Designing a nanobody against a bacterial YgjP-like metallopeptidase domain-containing protein

A tryptophan at the end of a run of positively charged loop residues is the landmark of this site on the target, a bacterial YgjP-like metallopeptidase domain-containing protein. The binder is a 126-residue nanobody. All structures and binding effects here are computed, not measured.

Target sequence: MSNKEFKDRVLSWAKIINVNPKEIQIRKMKRKWASCSSNGRLSFNEELLCQSLEFIDYVIVHELLHLRYPTHNKMFKLMLDIYLKEAEKIK

Starting nanobody: DVQLVESGGGLVQAGGSLRLSCAASGFTLSDYDMYWGRQAPGKGREWVSGIFGRYGFTAYASSVKGRFTISRDNAKNTLYLQMNNLKPEDTALYYCVKDNSDRPRVREDGGDDAYWGQGTQVTVSS

Predicted complex (target, then binder):
Amino acid sequence: MSNKEFKDRVLSWAKIINVNPKEIQIRKMKRKWASCSSNGRLSFNEELLCQSLEFIDYVIVHELLHLRYPTHNKMFKLMLDIYLKEAEKIK
Amino acid sequence: DVQLVESGGGLVQAGGSLRLSCAASGFTLSDYDMYWGRQAPGKGREWVSGIFGRYGFTAYASSVKGRFTISRDNAKNTLYLQMNNLKPEDTALYYCVKDNSDRPRVREDGGDDAYWGQGTQVTVSS
Repeated sequence: MSNKEFKDRVLSWAKIINVNPKEIQIRKMKRKWASCSSNGRLSFNEELLCQSLEFIDYVIVHELLHLRYPTHNKMFKLMLDIYLKEAEKIK
Repeated sequence: DVQLVESGGGLVQAGGSLRLSCAASGFTLSDYDMYWGRQAPGKGREWVSGIFGRYGFTAYASSVKGRFTISRDNAKNTLYLQMNNLKPEDTALYYCVKDNSDRPRVREDGGDDAYWGQGTQVTVSS
């Protein structure tokens, strides 16, 4: 998946989730698949782009949800489940 | 108590196959992100493959993608790594890891909360 295709996919998910990431970066990362700054910048590991679409969507949805739910509380986990089911419908 | 017991290593010729097992106890394996790591002599730890939470999505290091398959049997609380087309550079001590982070964790460079036993040695002869 190209950088452009990946960023477009993040923005598509952002619309579905109704969040507005301030910036989307693709960079080398040693310890994480993704991170979210307090200012709404999302960073994604460049190695994510060669993984399966299911895992890519999982990481994208997971990080976008942190723009609304900063911790992995019960609401975060519930909303993650809802949107991952939506990913199965999109195919 | 959390325990992870690796098995299935051994000596195999290049091009061969091995299946590693990691029997987990003290926790429900599918509730956590689990991964396989390896360490070759004189080298740092390398993340190999992960399987993520109850969803079971999988990810692979580029060096093993297409050759290795991570899987689990939740009824047996056991993690597996099927290794095909083995190469001498795959020679390492292989260990499974329970990740305590709620975020999808990437490569571990030497995390301090990993629980793993002695590992299982894989040696690939040329």

Numbering runs sequentially along each chain, with no antibody scheme. At the start, that tryptophan, Trp33, meets the binder's framework Trp47, CDR2 Ala59 and CDR3 Val106. CDR2 also covers the target's helical Phe55, Tyr58, Asp81 and Leu84, while CDR3 reaches its His62 and His72. Each candidate is made from, and compared with, the parent sequence, meaning the best design so far.

1. How is predicted binding affected by A59N and V106A? Very negatively. In the parent sequence, Ala59 rests against target Trp33 and Phe55, and Val106 against target Lys32 and Trp33. The candidate cannot be placed reliably on the target, so its contacts are unknown. A polar asparagine and a smaller alanine may together leave too little nonpolar surface around the tryptophan.

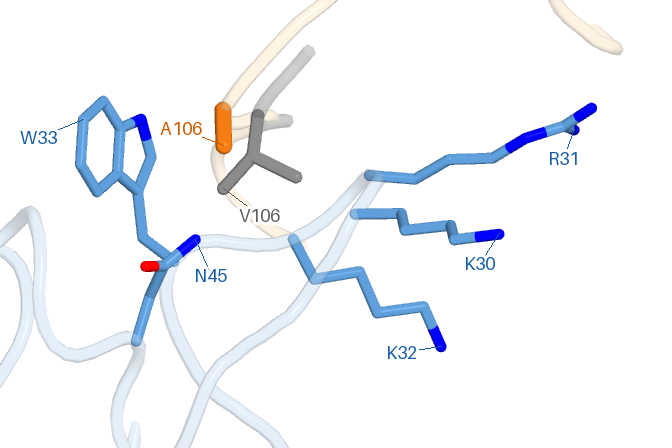
V106A near target Lys32 and Trp33, with the old side chain gray, the new one orange and target residues blue. Dashes in these pictures mark polar contacts in a single prediction; the discussion ignores those that don't recur across predictions.

2. How do F57Y, A59G and R103Y alter the modelled interaction? It is diminished. Binder Tyr57 loses the phenylalanine's contact with target Phe55, Gly59 loses target Trp33, and Tyr103 trades packing against target His72 for a backbone hydrogen bond. The binder shifts, and its Tyr55 gives up contacts including a hydrogen bond to target Asp81. Looser CDR2 packing is a plausible cause.

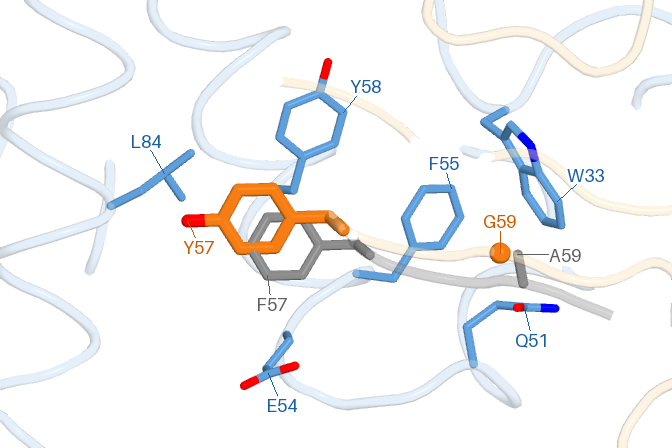
F57Y and A59G with target Trp33, Phe55 and Tyr58.

3. Is the Y55F, D102N version expected to bind better than the parent sequence? No, it is predicted to be poorer. Without its hydroxyl, binder residue 55 cannot hydrogen-bond to target Asp81, and it also leaves target Tyr58 and Leu80. In CDR3, Asn102 only grazes target His72, whereas Asp102 made backbone hydrogen bonds to it and His62. Either loss could matter.

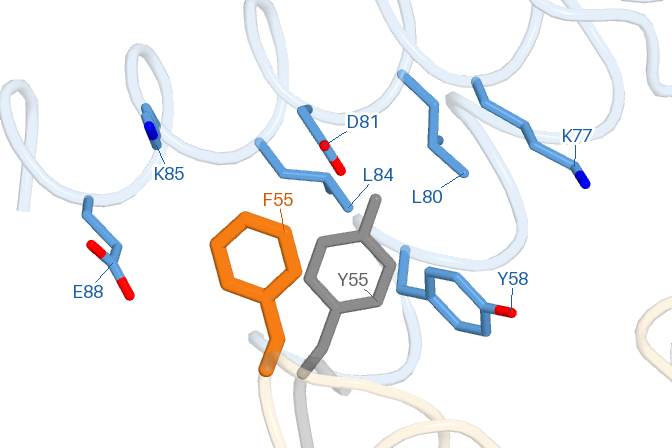
Y55F with target Tyr58, Asp81, Leu84 and Lys85.

4. What do F57I, A59V and D109F do to predicted binding? They weaken it greatly. Binder Ile57 no longer reaches target Leu84, Val59 keeps alanine's partners, and Phe109 gains a backbone hydrogen bond to target Arg31. The binder shifts, forming other hydrogen bonds but losing the one from its Tyr60 to target Gln51. The branched side chains may fit poorly where a flat ring and a methyl group sat.

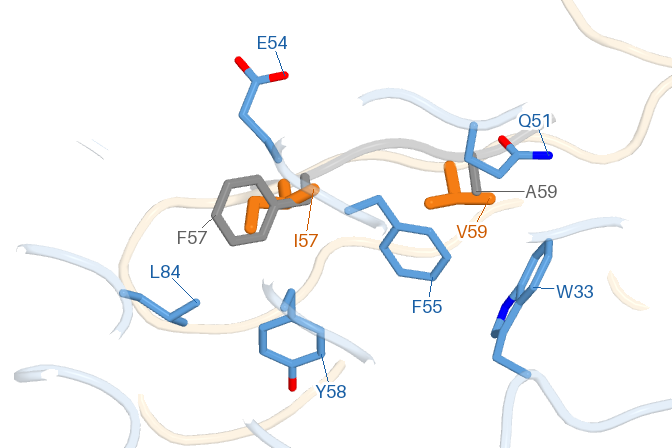
F57I and A59V with target Trp33, Phe55, Tyr58 and Leu84.

5. How does the computed interaction change with R103E and R107P? It is essentially unaltered. Binder Glu103 lies against target His72 as arginine did, though now near the like charge of target Glu63. Pro107 gives up only faint contacts with target Lys30 and Arg31, and binder Phe52 loses target Tyr58. Neither CDR3 arginine appears essential, but the parent sequence stays.

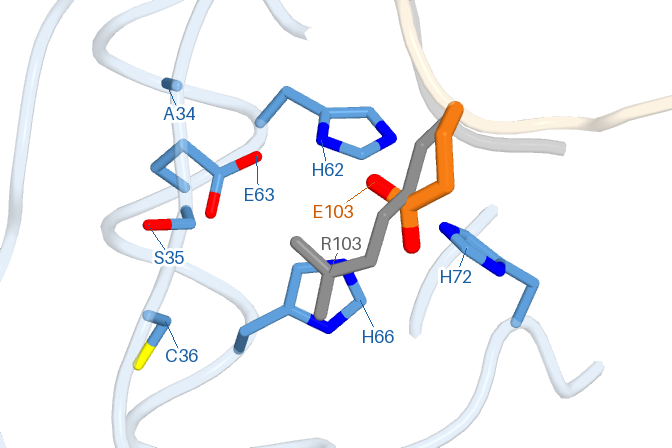
R103E with target His62, Glu63, His66 and His72.

6. Does the candidate with F57N and R107S make a better predicted binder? No, a far poorer one. No dependable bound arrangement emerges, leaving only the old contacts to reason from. Binder Phe57 lay against target Glu54, Phe55, Tyr58 and Leu84, while Arg107 merely brushed the target's basic loop. Losing the ring from that largely nonpolar patch seems the likelier cause, though it is not tested alone.

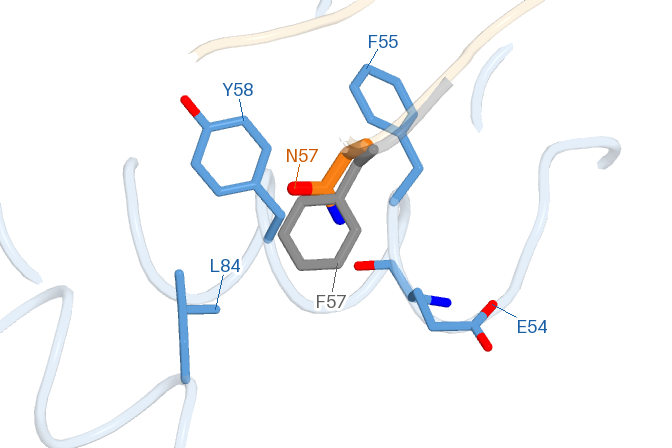
F57N, with the variant laid onto the earlier design's pose, beside target Glu54, Phe55, Tyr58 and Leu84.

7. How is modelled binding affected by F57W and V106I? Negatively. Binder Trp57 keeps phenylalanine's partners, while Ile106 retains target Trp33 but exchanges Lys32 for Val59 and His62. Binder Asp109 gains a salt bridge to target Arg31, yet binder Tyr55 loses its hydrogen bond to Asp81 and its packing with Tyr58 and Leu84. The added bulk may unsettle the CDR2 fit.

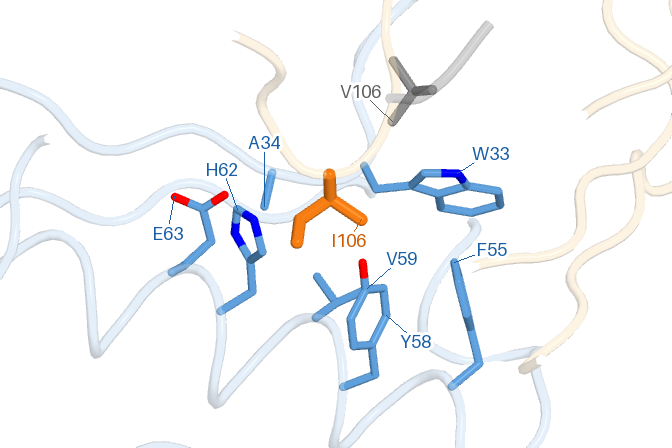
V106I, with the old binder laid onto the new pose, beside target Trp33, Val59 and His62.

8. How do F52Y and R103E alter the predicted interaction? It is enhanced, and both enter the parent sequence. In CDR2, Tyr52 keeps its ring against target Phe55 and Tyr58 while adding packing and a hydrogen bond with Trp33. Binder Glu103 hydrogen-bonds to target His66, despite nearby Glu63. Since R103E made little difference alongside R107P, the tyrosine is the likelier contributor, perhaps because its hydroxyl can pair with the indole NH.

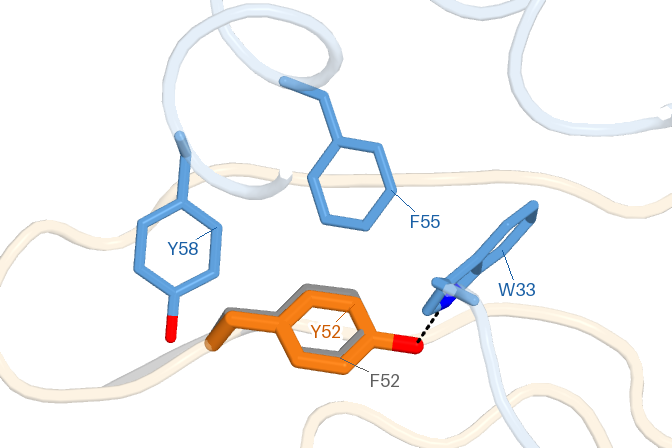
F52Y with target Trp33, Phe55 and Tyr58.

9. Is the Y55R, D102P, D109E version a better binder in the model? No, it is on par, and the parent sequence stays. Binder Arg55 replaces tyrosine's hydrogen bonding with salt bridges to target Asp81 and Glu88. However, it approaches the target's positive Lys85, and binder Arg54 loses its own bridge to Asp81, so gains and losses may cancel. Binder Pro102 and Glu109 keep their predecessors' contacts.

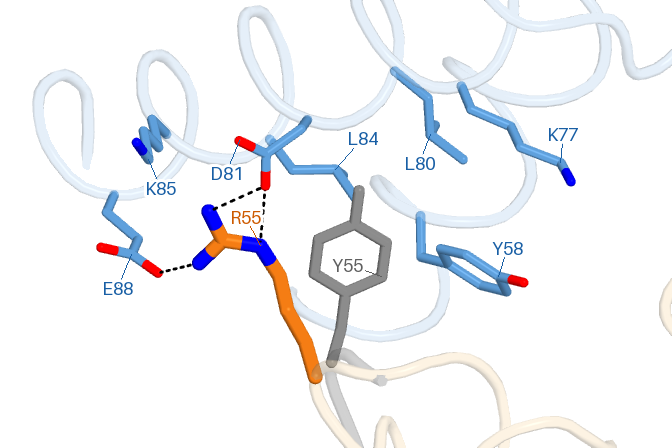
Y55R with target Asp81, Lys85 and Glu88.

10. What effect do E108T and G111T have on computed binding? A positive one, and both are carried forward. Neither CDR3 position had a lasting target contact before. Thr111 now hydrogen-bonds to target Arg31, Thr108 stays free, and binder Tyr55 regains target Tyr58. A hydroxyl suits arginine's hydrogen-bond donors, although a change in loop shape from either mutation could also contribute.

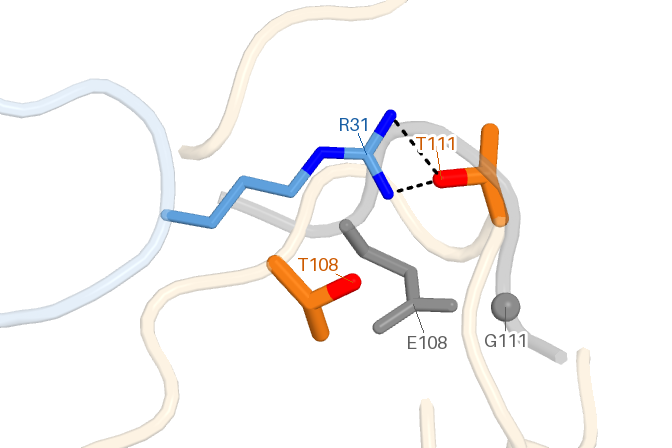
E108T and G111T with target Arg31.

11. What happens to the modelled interaction with Y52I, Y55E and A59W? It is diminished. Binder Ile52 cannot make tyrosine's hydrogen bond to target Trp33, and Glu55 puts a negative charge beside target Asp81, where a hydrogen bond had been. Trp59 keeps alanine's partners, but binder Trp47 loses Trp33, possibly through crowding. Any of these could account for the decline.

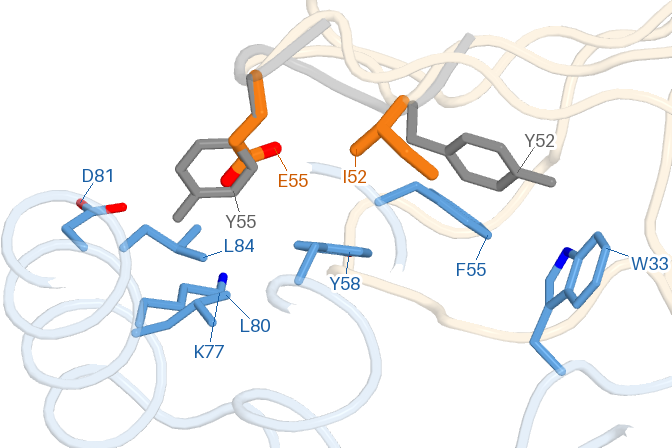
Y55E and Y52I with target Trp33, Phe55, Tyr58 and Asp81.

12. Is the candidate carrying V106L, R107P and G110E predicted to outdo the parent sequence? Yes, it is the better predicted binder and takes its place. Binder Val106 had come to make only slight contact with target Arg31. Leu106 lies along Arg31, Lys32 and Trp33, and takes over the backbone-to-backbone hydrogen bond to Arg31 from binder residue 107. Pro107 makes no lasting contact but may stiffen CDR3, and Glu110 just brushes Arg31. Leucine's longer reach plausibly helps, though the mutations are not separated.

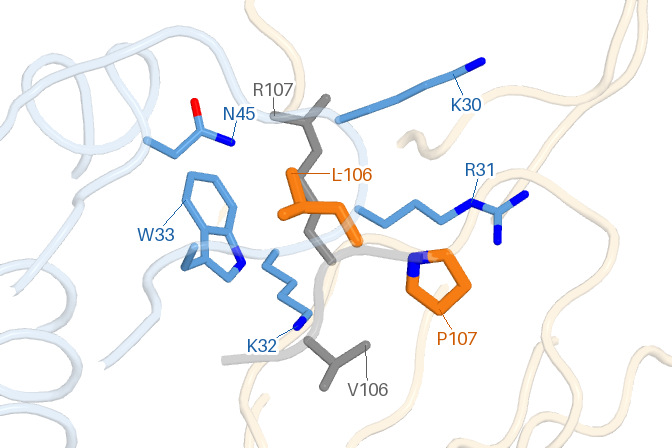
V106L and R107P, with the old binder laid onto the new pose, beside target Arg31, Lys32 and Trp33.

13. How is predicted binding affected by D102L and T108G? It isn't, really, and neither is kept. Binder Leu102 sits against target His72 as aspartate did, suggesting that this contact needs no negative charge. Gly108 gives up only glancing contacts with target Lys30 and Arg31.

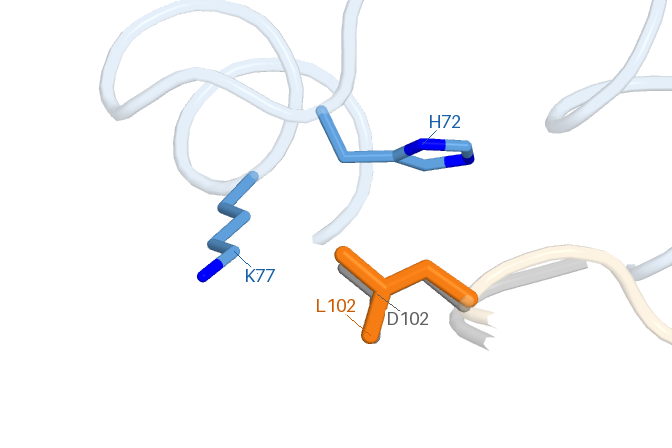
D102L with target His72 and Lys77.

14. How do Y55R, E103N and L106V alter the computed interaction? It is weakened. Binder Arg55 again forms salt bridges with target Asp81 and Glu88. Asn103 hydrogen-bonds to target His72 but lacks glutamate's bonds to His62 and His66, and Val106 keeps the backbone bond while losing packing with target Arg31 and Lys32. Because Y55R was tolerated in candidate 9, the CDR3 losses are the more likely explanation.

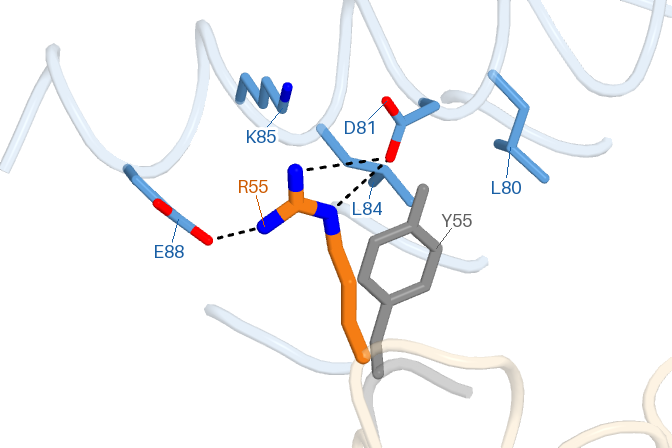
Y55R with target Asp81, Leu84, Lys85 and Glu88.

15. Is the L106G, E110F version expected to be the better binder? No, it is predicted to be far poorer. Binder Gly106 retains the backbone hydrogen bond to target Arg31 but has no side chain to cover Arg31, Lys32 and Trp33. Phe110 loses glutamate's light contact with Arg31. New hydrogen bonds from binder Thr108 and Asp109 to the backbone of target Lys30 apparently cannot make up for the lost packing or charge.

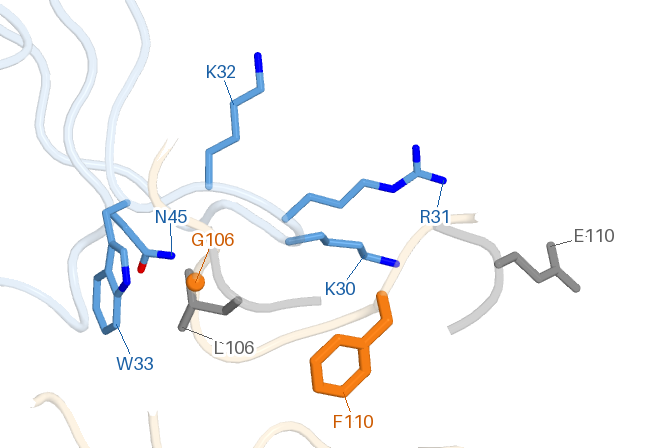
L106G and E110F with target Lys30, Arg31, Lys32 and Trp33.

16. How does modelled binding respond to D102R and E110L? Very negatively. Binder Arg102 only skims target His62 and His72, where aspartate rested against His72, and Leu110 loses the faint contact with target Arg31. These small changes do not explain so large a drop. Charge might, since the binder loses two acidic groups and gains a basic one while facing a positive target loop.

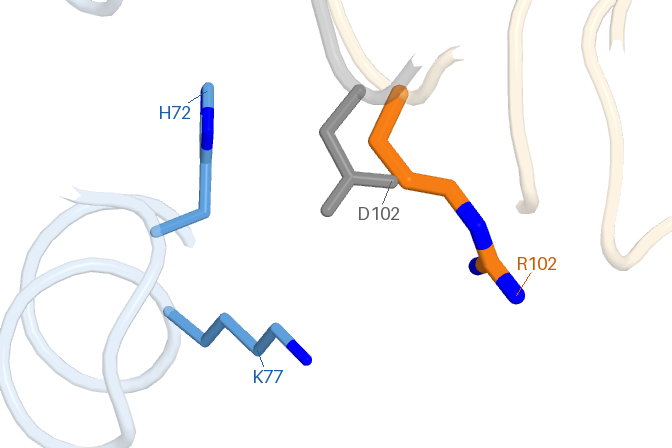
D102R with target His72 and Lys77.

17. How do R54N, D102G and P107D change the predicted interaction? It is diminished. Binder Asn54 loses a slight contact with target Asp81, Gly102 exchanges packing against target His72 for a backbone hydrogen bond, and Asp107 gains contact with target Arg31. The contacts offer no clear cause, though adding glycine and removing proline may make CDR3 too flexible.

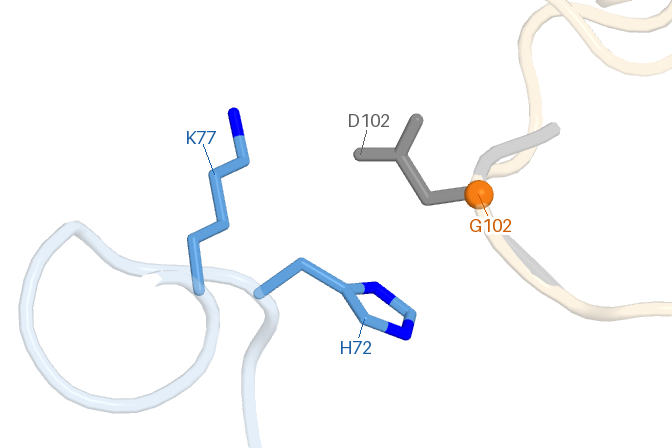
D102G with target His72 and Lys77.

The best design overall is candidate 12, which carries F52Y, R103E, V106L, R107P, E108T, G110E and G111T. It is predicted to bind far better than the starting nanobody, and its interface is modelled with confidence.

Final sequence: DVQLVESGGGLVQAGGSLRLSCAASGFTLSDYDMYWGRQAPGKGREWVSGIYGRYGFTAYASSVKGRFTISRDNAKNTLYLQMNNLKPEDTALYYCVKDNSDEPRLPTDETDDAYWGQGTQVTVSS

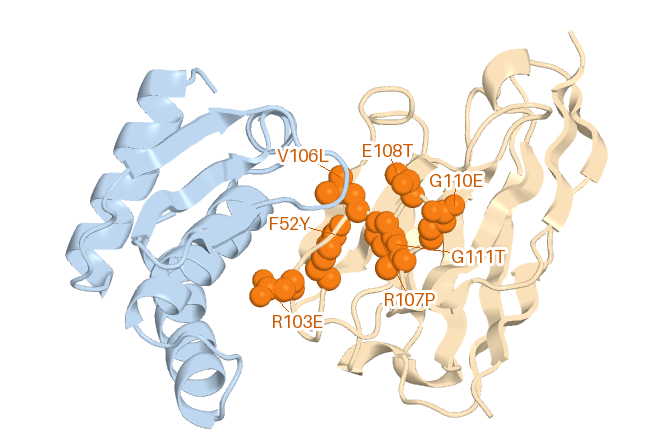
The whole final complex, with the target pale blue, the binder pale orange and side chains that differ from the start as orange spheres.

What does this target want from a binder? The predictions favor close packing around its Trp33, supplied by binder Trp47, a small Ala59, a hydrogen-bonding Tyr52 and a long, nonpolar Leu106. Against the target's helices, they favor phenylalanine at binder position 57 and a hydrogen-bond donor at 55 for target Asp81: tyrosine, with arginine apparently tolerated. Binder Tyr60 and Lys65 add hydrogen bonds to target Gln51 and Cys50.

In CDR3, the favored design sets Glu103 among the target's histidines, Pro104 against its Tyr58 and His62, and the backbone of residues 105 and 106 along its Trp33 and Arg31. Binder Pro107, Thr108, Glu110 and Thr111 accompany predicted gains and may help through loop shape or charge. Position 102 accepts aspartate, proline or leucine, each resting against target His72.

Candidates fare worse in the predictions when they replace binder Phe57 or Ala59, shrink residue 106, put phenylalanine or glutamate at 55, or exchange Glu110 for a hydrophobic residue. Those are the changes to avoid, with the caution that each is tested only alongside other mutations.